Interviewer: The target is a DNA-binding protein from Bacteroidia: MDTKNIERLFGCIMERLDRQEQMLEDLRNKRPEQPANAPEATKLLNGERLYDNQDLCLMLQVSKRSLQRYRSIGILPYLMLRQKSYYKESDVEKFLSEHLDEINKDRVEAYKARIR

The starting binder is a nanobody, numbered sequentially along its chain: EVQLVESGGGVVQPGGSLRLSCAASGFTISRSFMYWYRQAAGIERELIASILSSGLKIYVDSVKGRFTISRDNSENTMYLQMNSLRAEDTGLYYCAAFISYSSSGSIPPKLYWGQGTLVTVSS

Co-folded model of the target and the binder:
Amino acid sequence: MDTKNIERLFGCIMERLDRQEQMLEDLRNKRPEQPANAPEATKLLNGERLYDNQDLCLMLQVSKRSLQRYRSIGILPYLMLRQKSYYKESDVEKFLSEHLDEINKDRVEAYKARIR
Amino acid sequence: EVQLVESGGGVVQPGGSLRLSCAASGFTISRSFMYWYRQAAGIERELIASILSSGLKIYVDSVKGRFTISRDNSENTMYLQMNSLRAEDTGLYYCAAFISYSSSGSIPPKLYWGQGTLVTVSS
Repeated sequence: MDTKNIERLFGCIMERLDRQEQMLEDLRNKRPEQPANAPEATKLLNGERLYDNQDLCLMLQVSKRSLQRYRSIGILPYLMLRQKSYYKESDVEKFLSEHLDEINKDRVEAYKARIR
Repeated sequence: EVQLVESGGGVVQPGGSLRLSCAASGFTISRSFMYWYRQAAGIERELIASILSSGLKIYVDSVKGRFTISRDNSENTMYLQMNSLRAEDTGLYYCAAFISYSSSGSIPPKLYWGQGTLVTVSS
């Protein structure tokens, strides 16, 4: 199993989505107006930034396995759009404030697994 | 050309104070998740404090009430005020930033790190 090819493909997809999100966010920040009917505009309707799985893995420096566990046990709320998980900024902030020590522990374990 | 440059580390007695600075260039800190990490000898880096674009400040329990994270958006600089320092606070302190944007041609989305500044708390 070549996880580097999967990660590269995932990165390419995330880059395309991130470009769309940034463009819609820029338009929203310039003036008060309702978002366009583009799919990415619905993720920003409440003025709240959405993050995807890769954003959280990079932001928190945890594995996808840890992130999946957080979803499964219910400590990290998420939204589904076209079979893809997204996270509201407020939920990410609350998660950080409530679970920072657990995230640190998971980060250490993920690091050890990579270097062994 | 993203850069994070820490400064303000040094040697201090227990109970003392230090103020660390993280000067950022190549991006705007107010649009990023900004972090302070600490690494003691033989231990992995620990996230100890964060300040988000909303201004929300988050701390691990071991530093709550003693450390204060802040930022000056006009200077594009983040700070960590460390009070009531203890021997276990000794370590390398790193500033880090998660920069989220769509273009691979300008700033790749990842966690960016500074070089670290050493804090030694000794009696």

Designer: All structures and effects on binding here are a model's predictions, presumably reasonable but not measured.

Interviewer: Does Ser53Thr make the nanobody a stronger or weaker binder?

Designer: Neither, it is predicted to be about on par with the start, which remains the reference. In CDR2, Ser53 only grazes the target's Glu89, while threonine hydrogen-bonds to both Glu89 and Glu93 in a shifted pose. The added bonds bring no clear benefit.

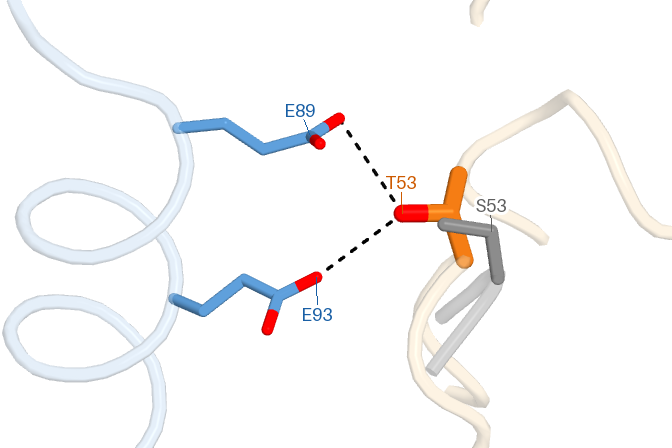
Ser53Thr, with the old side chain in gray, the new one in orange and the target's Glu89 and Glu93 in blue. Dashes in these pictures mark polar contacts in a single prediction; the description keeps to bonds found in a majority of the models.

Interviewer: Would you call Phe98Ile+Ser103Thr better, worse or a tie?

Designer: Worse, by a large predicted margin. In CDR3, Phe98 rests against the target's Asp55, Leu58 and Met59, while Ser103 has no lasting partner. The new design cannot be placed reliably on the target. I suspect the loss of the aromatic ring, though the paired changes leave that open.

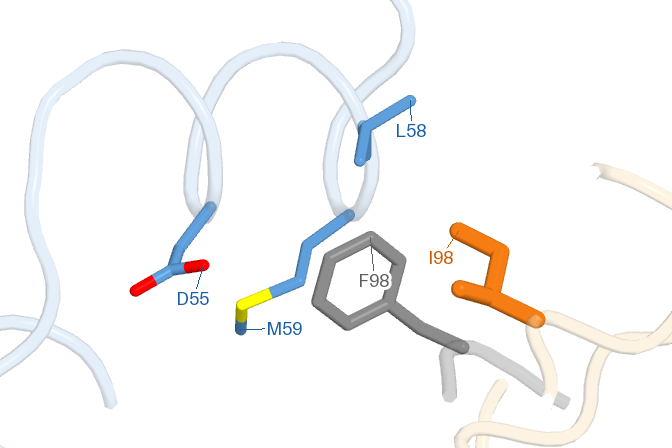
Phe98Ile beside the target's Asp55, Leu58 and Met59.

Interviewer: Could Pro109Ser give the binder a tighter hold?

Designer: Yes, a much tighter hold is predicted, and this becomes the reference. The CDR3 proline just brushes the target's Leu58, whereas serine hydrogen-bonds to its Asp55 as the pose adjusts. A hydroxyl suits that carboxylate, and removing proline's backbone constraint may also help the loop settle.

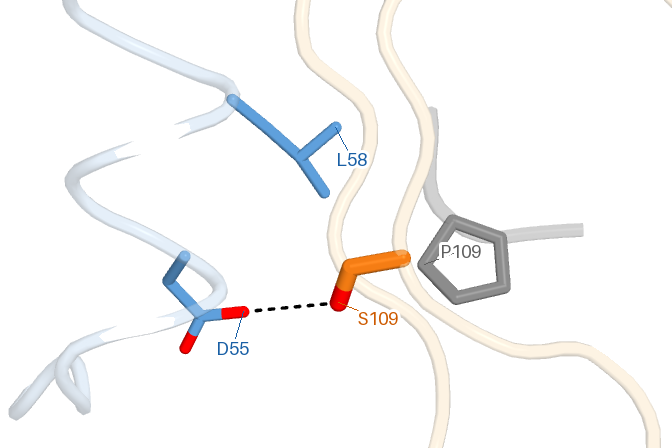
Pro109Ser with the target's Asp55 and Leu58.

Interviewer: With Ser109 in place, is Arg31Asp stronger or weaker?

Designer: Weaker, in the prediction. Either CDR1 residue makes a backbone hydrogen bond with the target's Arg49, and aspartate removes a close pairing of positive charges. But it forms no salt bridge, and the binder's Phe33 loses the target's Tyr51 and Val92, while its Ser53 loses a backbone bond with Glu93. Those losses may outweigh the electrostatic relief.

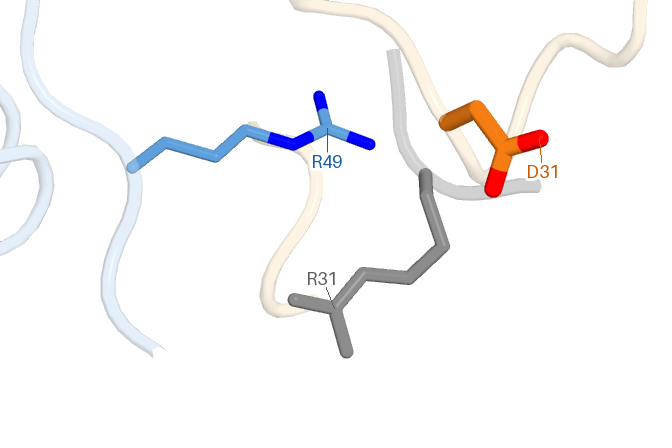
Arg31Asp next to the target's Arg49.

Interviewer: Better, worse or a tie for Phe33Tyr+Ser103Phe?

Designer: Far worse, as modelled. Phe33 in CDR1 sits among the target's Tyr51, Met59, Glu89, Val92, Glu93 and Leu96. Tyrosine keeps only Tyr51, adding a hydrogen bond to it, while the binder's Phe103 reaches the target's Glu21, Lys43 and Tyr86 in an altered pose. A hydroxyl may fit poorly in the largely nonpolar site around Phe33, but either change could be responsible.

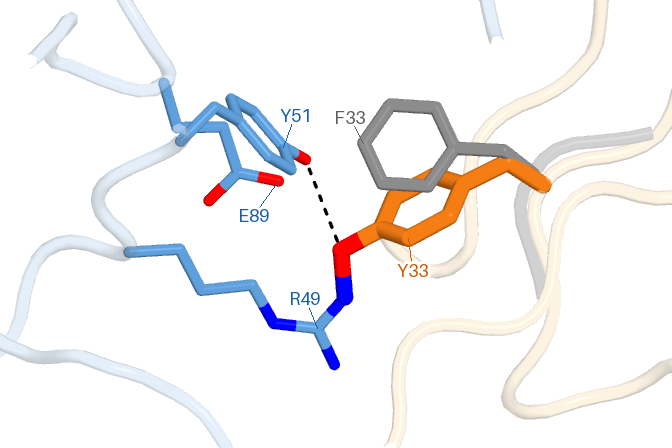
Phe33Tyr with the target's Arg49, Tyr51 and Glu89.

Interviewer: Could Arg31Asp+Ser102Thr tighten the hold?

Designer: No, a much looser hold is expected. Asp31 keeps the backbone bond with the target's Arg49, but CDR3 position 102 trades packing against the target's Ala41 for a glancing contact with Asp55. The binder moves, its Leu56 meeting the target's Glu93 as its Ser53 loses the backbone bond there. Arg31Asp is already unfavorable alone, and threonine evidently does not rescue it.

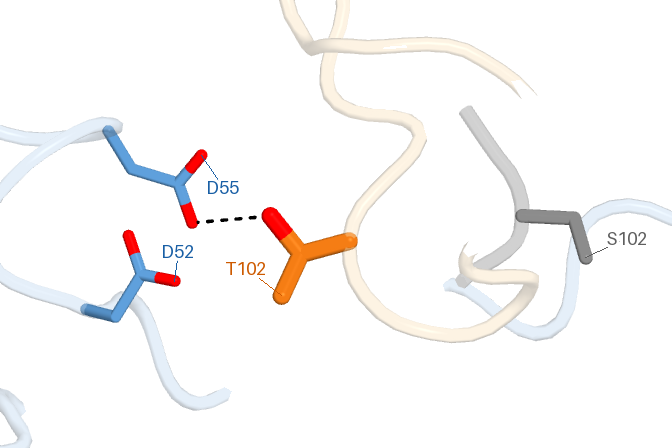
Ser102Thr near the target's Asp52 and Asp55.

Interviewer: Is Phe33Trp+Ile58His stronger or weaker than the reference?

Designer: Weaker, by prediction. Tryptophan gains a hydrogen bond to the target's Glu89 but loses Tyr51. Histidine in CDR2 keeps isoleucine's contacts with the target's Leu96, Ser97 and Leu100 and adds a bond to Ser97. However, the binder's framework Leu47 comes away from the target's Leu100 and Asn104. Accommodating the new rings may cost more than their hydrogen bonds return.

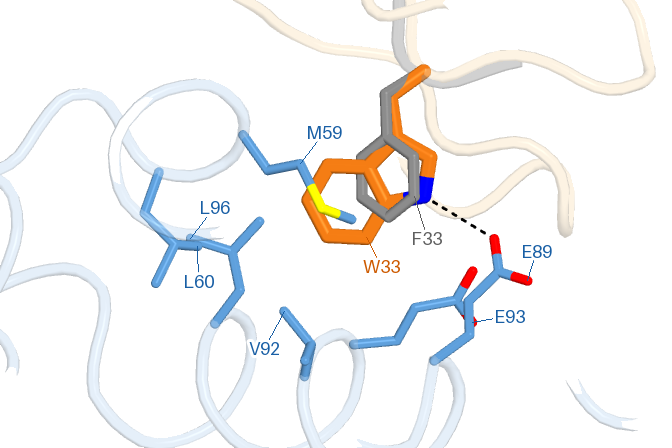
Phe33Trp among the target's Met59, Glu89, Val92, Glu93 and Leu96.

Interviewer: How would you tag Leu52Phe: better, worse or tie?

Designer: Worse, as computed. Leu52 in CDR2 lies against the target's Glu93, and phenylalanine reaches Leu96 as well. The pose changes, taking the binder's Phe33 off the target's Val92 and Glu93 and breaking its Ser53 backbone bond. The larger ring seems to gain its contact at its neighbors' expense.

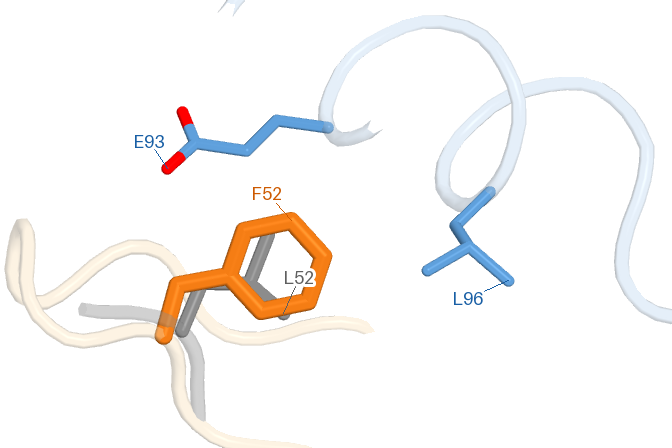
Leu52Phe beside the target's Glu93 and Leu96.

Interviewer: Could Ser100Arg+Ser102Thr give a tighter hold?

Designer: Yes, a tighter hold is predicted, and both changes join Pro109Ser in the reference. Ser100 in CDR3 hardly reaches the target's Thr42. Arginine forms a salt bridge with the target's Asp55, lies against Tyr51 and hydrogen-bonds to the Leu50 backbone. Meanwhile, binder position 102 lets go of the target's Ala41, and Ser53 gives up a hydrogen bond to Glu93. Arginine's reach and charge are the likelier explanation, although no design isolates it.

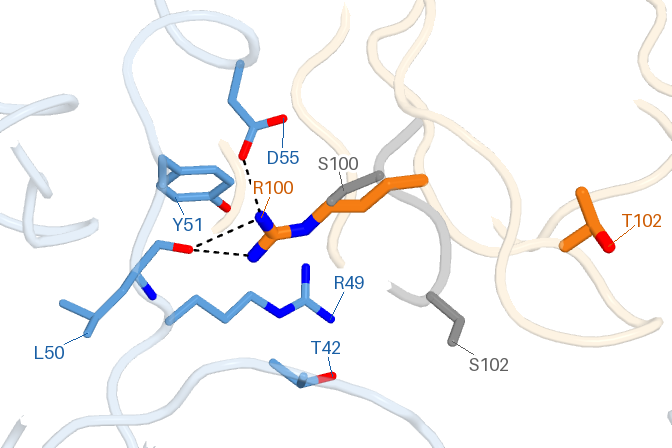
Ser100Arg+Ser102Thr with the target's Thr42, Arg49, Leu50, Tyr51 and Asp55.

Interviewer: Against that reference, is Ser32Asn+Ser104Gly stronger or weaker?

Designer: Much weaker, the model suggests. Neither position, in CDR1 and CDR3 respectively, has a steady target partner before or after. Yet the binder shifts: its Phe33 leaves the target's Tyr51, and its Tyr35 and Ser109 lose their hydrogen bonds to the Met59 backbone and Asp55. Its Ser53 regains a bond to Glu93. The harm looks indirect, perhaps through loop shape.

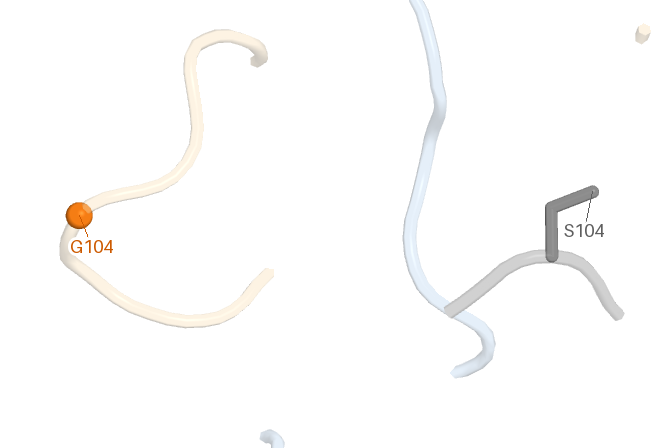
Ser104Gly in the paired design, with no target residue close enough to draw.

Interviewer: And Ser104Gly alone: better, worse or a tie?

Designer: Worse, in the prediction. Neither residue holds on to the target, and the shifted pose even adds a salt bridge between the binder's Arg31 and the target's Glu89. The contacts don't explain this result, though glycine might make CDR3 too flexible.

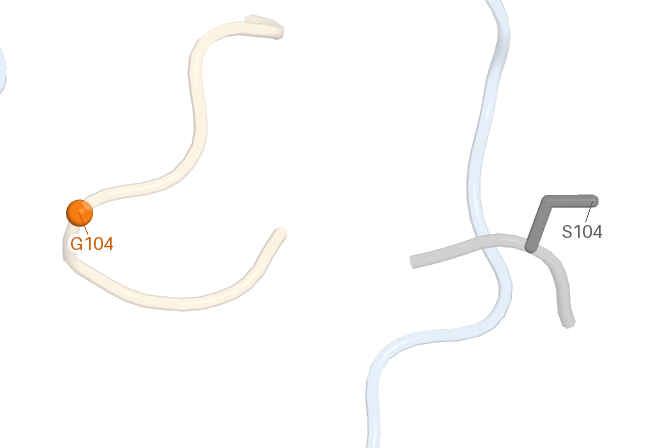
Ser104Gly alone, with no target residue close enough to draw.

Interviewer: Could Leu52Phe tighten the hold now that Arg100 and Thr102 are present?

Designer: No, the modelled hold is far looser. Phenylalanine again adds the target's Leu96 to its Glu93 contact, and the binder's Leu56 also meets Glu93. But the binder's Phe33 loses Val92, Glu93 and Leu96 on that helix. This supports the idea that extra bulk at position 52 displaces a more valuable ring.

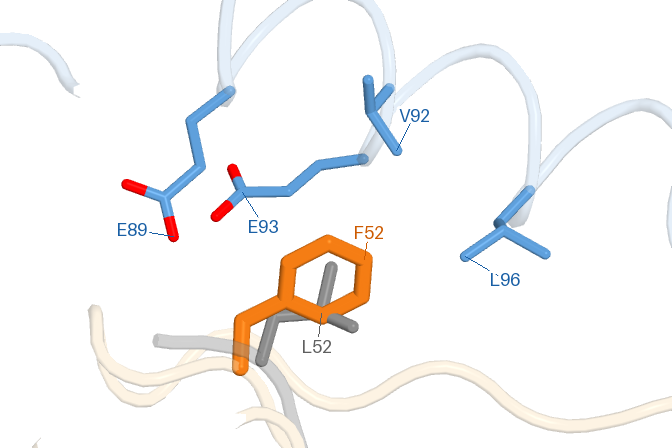
Leu52Phe with the target's Glu89, Val92, Glu93 and Leu96.

Interviewer: Is Tyr101Leu a stronger or weaker binder?

Designer: Weaker, as predicted. This CDR3 tyrosine skims the target's Thr42 and Lys43, and leucine only skims Ala41. The pose moves, pairing the binder's Arg31 with the target's Glu89 in a salt bridge. Such light contacts offer little explanation, but tyrosine may help support the loop.

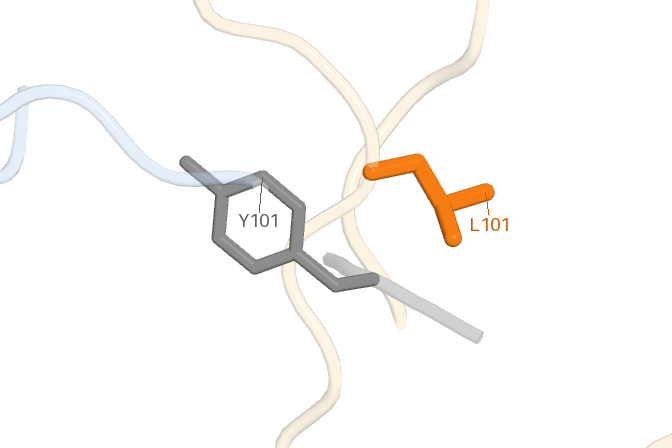
Tyr101Leu, with no target residue near enough to show.

Interviewer: Better, worse or a tie for Leu52Phe+Tyr101Leu?

Designer: Far worse, by computation. Phe52 reaches the target's Leu96 again, and Leu101 has no stable contact. The binder's Tyr35 and Leu56 gain some packing, but its Phe33 loses the target's Tyr51 and Glu93, and its framework Tyr37 no longer lies against Arg107. Each change is unfavorable alone, and they show no sign of compensating for each other.

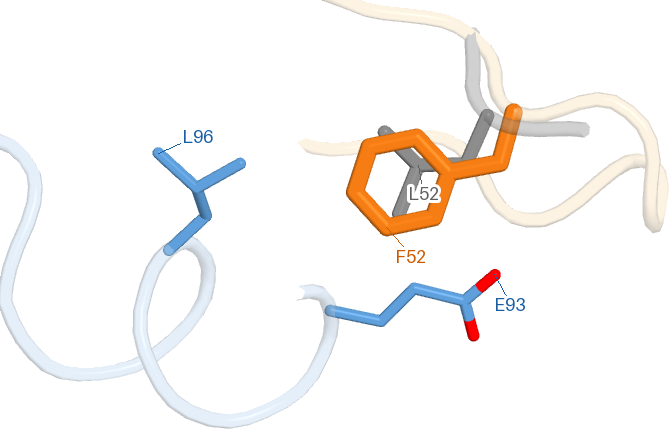
Leu52Phe in the paired design, beside the target's Glu93 and Leu96.

Interviewer: Could Ser32Asn+Tyr101Leu make the binder hold more tightly?

Designer: No, a looser hold is expected. Asn32 picks up a faint contact with the target's Arg49, while position 101 loses its light touch on Thr42 and Lys43. The binder's Ser53 also gains a bond to the target's Glu93. Since Tyr101Leu fares worse alone too, asparagine's own effect is unclear.

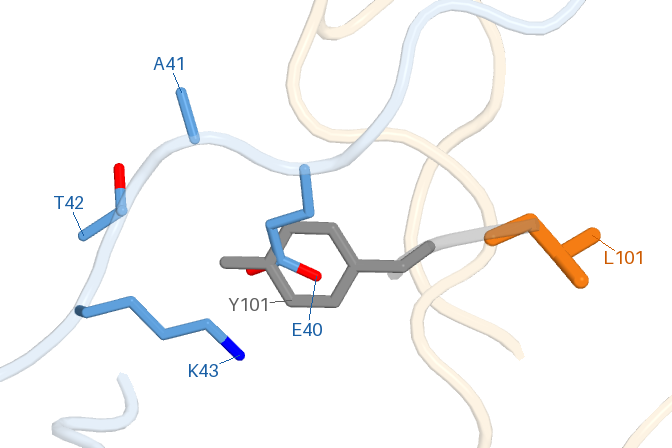
Tyr101Leu near the target's Glu40, Ala41, Thr42 and Lys43.

Interviewer: Is Leu111Ile stronger or weaker?

Designer: Neither, its predicted binding is about level with the reference, which keeps leucine. Both side chains at this CDR3 position rest against the target's Gln61. They have the same size and nonpolar character, and the contact appears to tolerate the different branching.

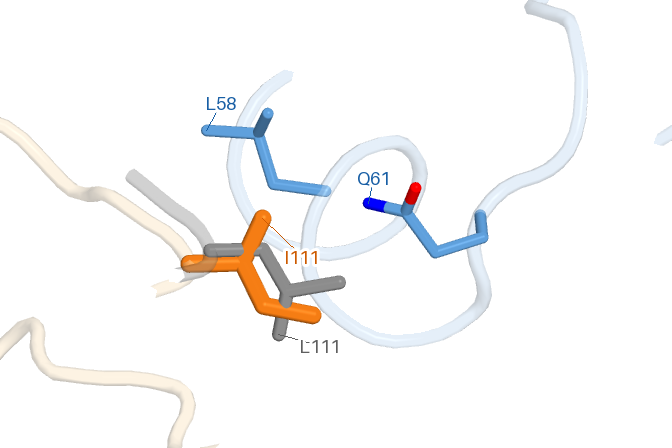
Leu111Ile with the target's Leu58 and Gln61.

Interviewer: Which tag fits Ser53Asp: better, worse or tie?

Designer: Worse, as modelled. Serine hydrogen-bonds to the target's Glu89 and, through its backbone, to Glu93. Aspartate gains a salt bridge with the target's Arg49 but puts a negative charge beside both glutamates. The binder's Arg31 loses its backbone bond, its Phe33 loses packing, and its Arg100 ends up near the positive Arg49. Repulsion is a plausible cause, given that neutral threonine is tolerated in the starting design.

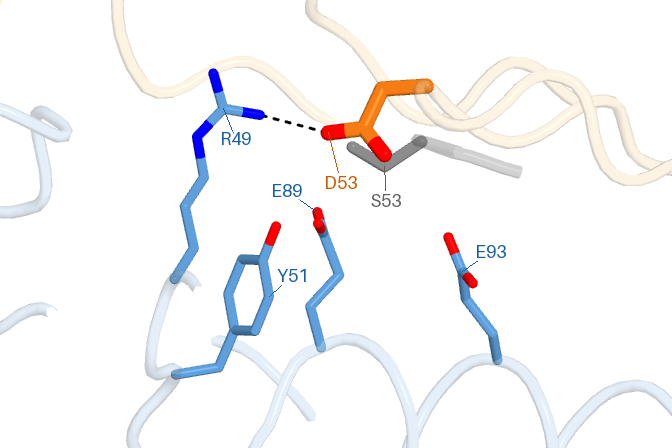
Ser53Asp among the target's Arg49, Tyr51, Glu89 and Glu93.

Interviewer: Could Phe98Leu give a tighter hold?

Designer: No, the predicted hold is far looser. Phe98 lies against the target's Tyr51, Asp55, Leu58 and Met59, and with leucine no dependable binding arrangement emerges. This echoes the design containing Phe98Ile, but here the change stands alone. Being hydrophobic is apparently not enough, and the site seems to need the broad, flat ring.

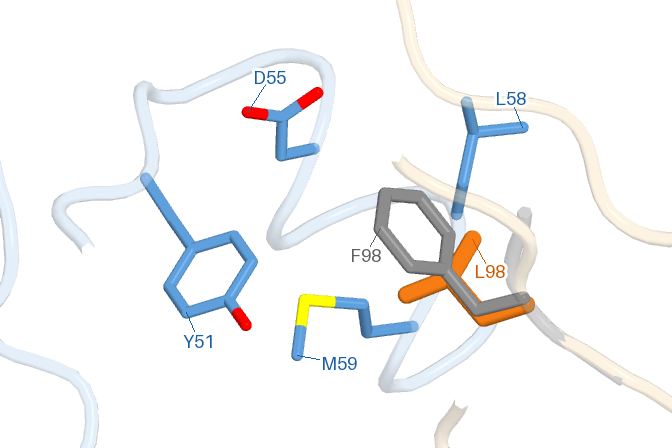
Phe98Leu laid onto the reference pose, with the target's Tyr51, Asp55, Leu58 and Met59.

Interviewer: Is Tyr35Leu stronger or weaker than the reference?

Designer: Weaker, according to the prediction. Tyr35 in CDR1 hydrogen-bonds to the backbone of the target's Met59, which leucine, shorter and without a hydroxyl, scarcely reaches. The binder's Tyr37 takes over that bond but gives up packing against the target's Arg107, where its Arg45 gains a backbone bond. Its Phe33 and Ser53 also lose contacts with the target's Glu93, so the rearrangement seems an incomplete substitute.

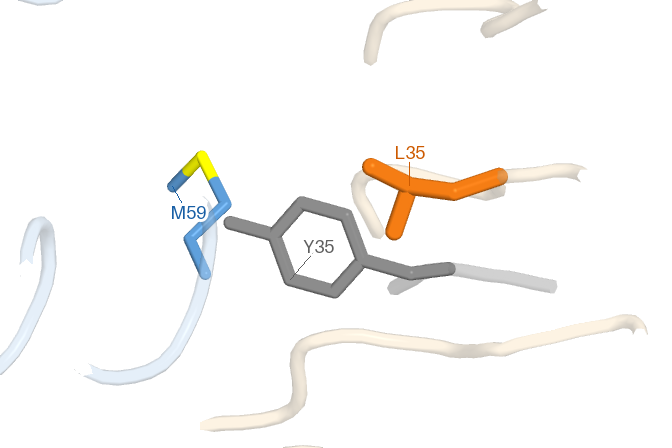
Tyr35Leu beside the target's Met59.

Interviewer: Which design comes out best overall?

Designer: The one carrying Ser100Arg+Ser102Thr+Pro109Ser. It is predicted to bind far better than the start, with moderate confidence in the modelled interface. Its sequence is: EVQLVESGGGVVQPGGSLRLSCAASGFTISRSFMYWYRQAAGIERELIASILSSGLKIYVDSVKGRFTISRDNSENTMYLQMNSLRAEDTGLYYCAAFIRYTSSGSIPSKLYWGQGTLVTVSS

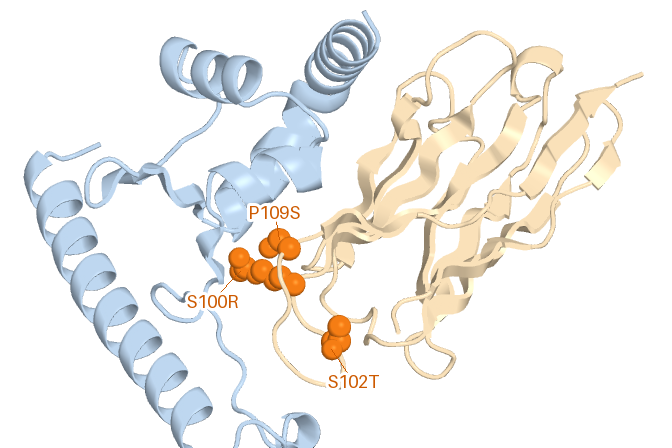
The whole final complex, with the target in pale blue, the binder in pale orange and the side chains of Ser100Arg+Ser102Thr+Pro109Ser as orange spheres.

Interviewer: So what does this target want from a binder?

Designer: The predictions favor phenylalanine at binder positions 33 and 98, both touching the target's Tyr51 and Met59, with Tyr35 bonding to the Met59 backbone. They also favor polar partners for the target's Asp55: serine at binder position 109 and probably arginine at 100, whose gain comes together with Thr102.

Along the target's helix from Glu89 onward, they favor a modestly sized leucine at binder position 52 and a small, neutral hydroxyl side chain at 53. The binder's Ile58 and framework Tyr37, Leu47 and Val60 extend the interface, and either leucine or isoleucine serves at 111.

They argue against aliphatic replacements at binder positions 35 and 98, a ring at 52, aspartate at 31 or 53, and, less certainly, larger rings at 33. They also favor keeping the binder's Tyr101 and Ser104, despite little or no target contact. A new contact is seldom predicted to pay off when it pulls the binder's Phe33 away from its partners.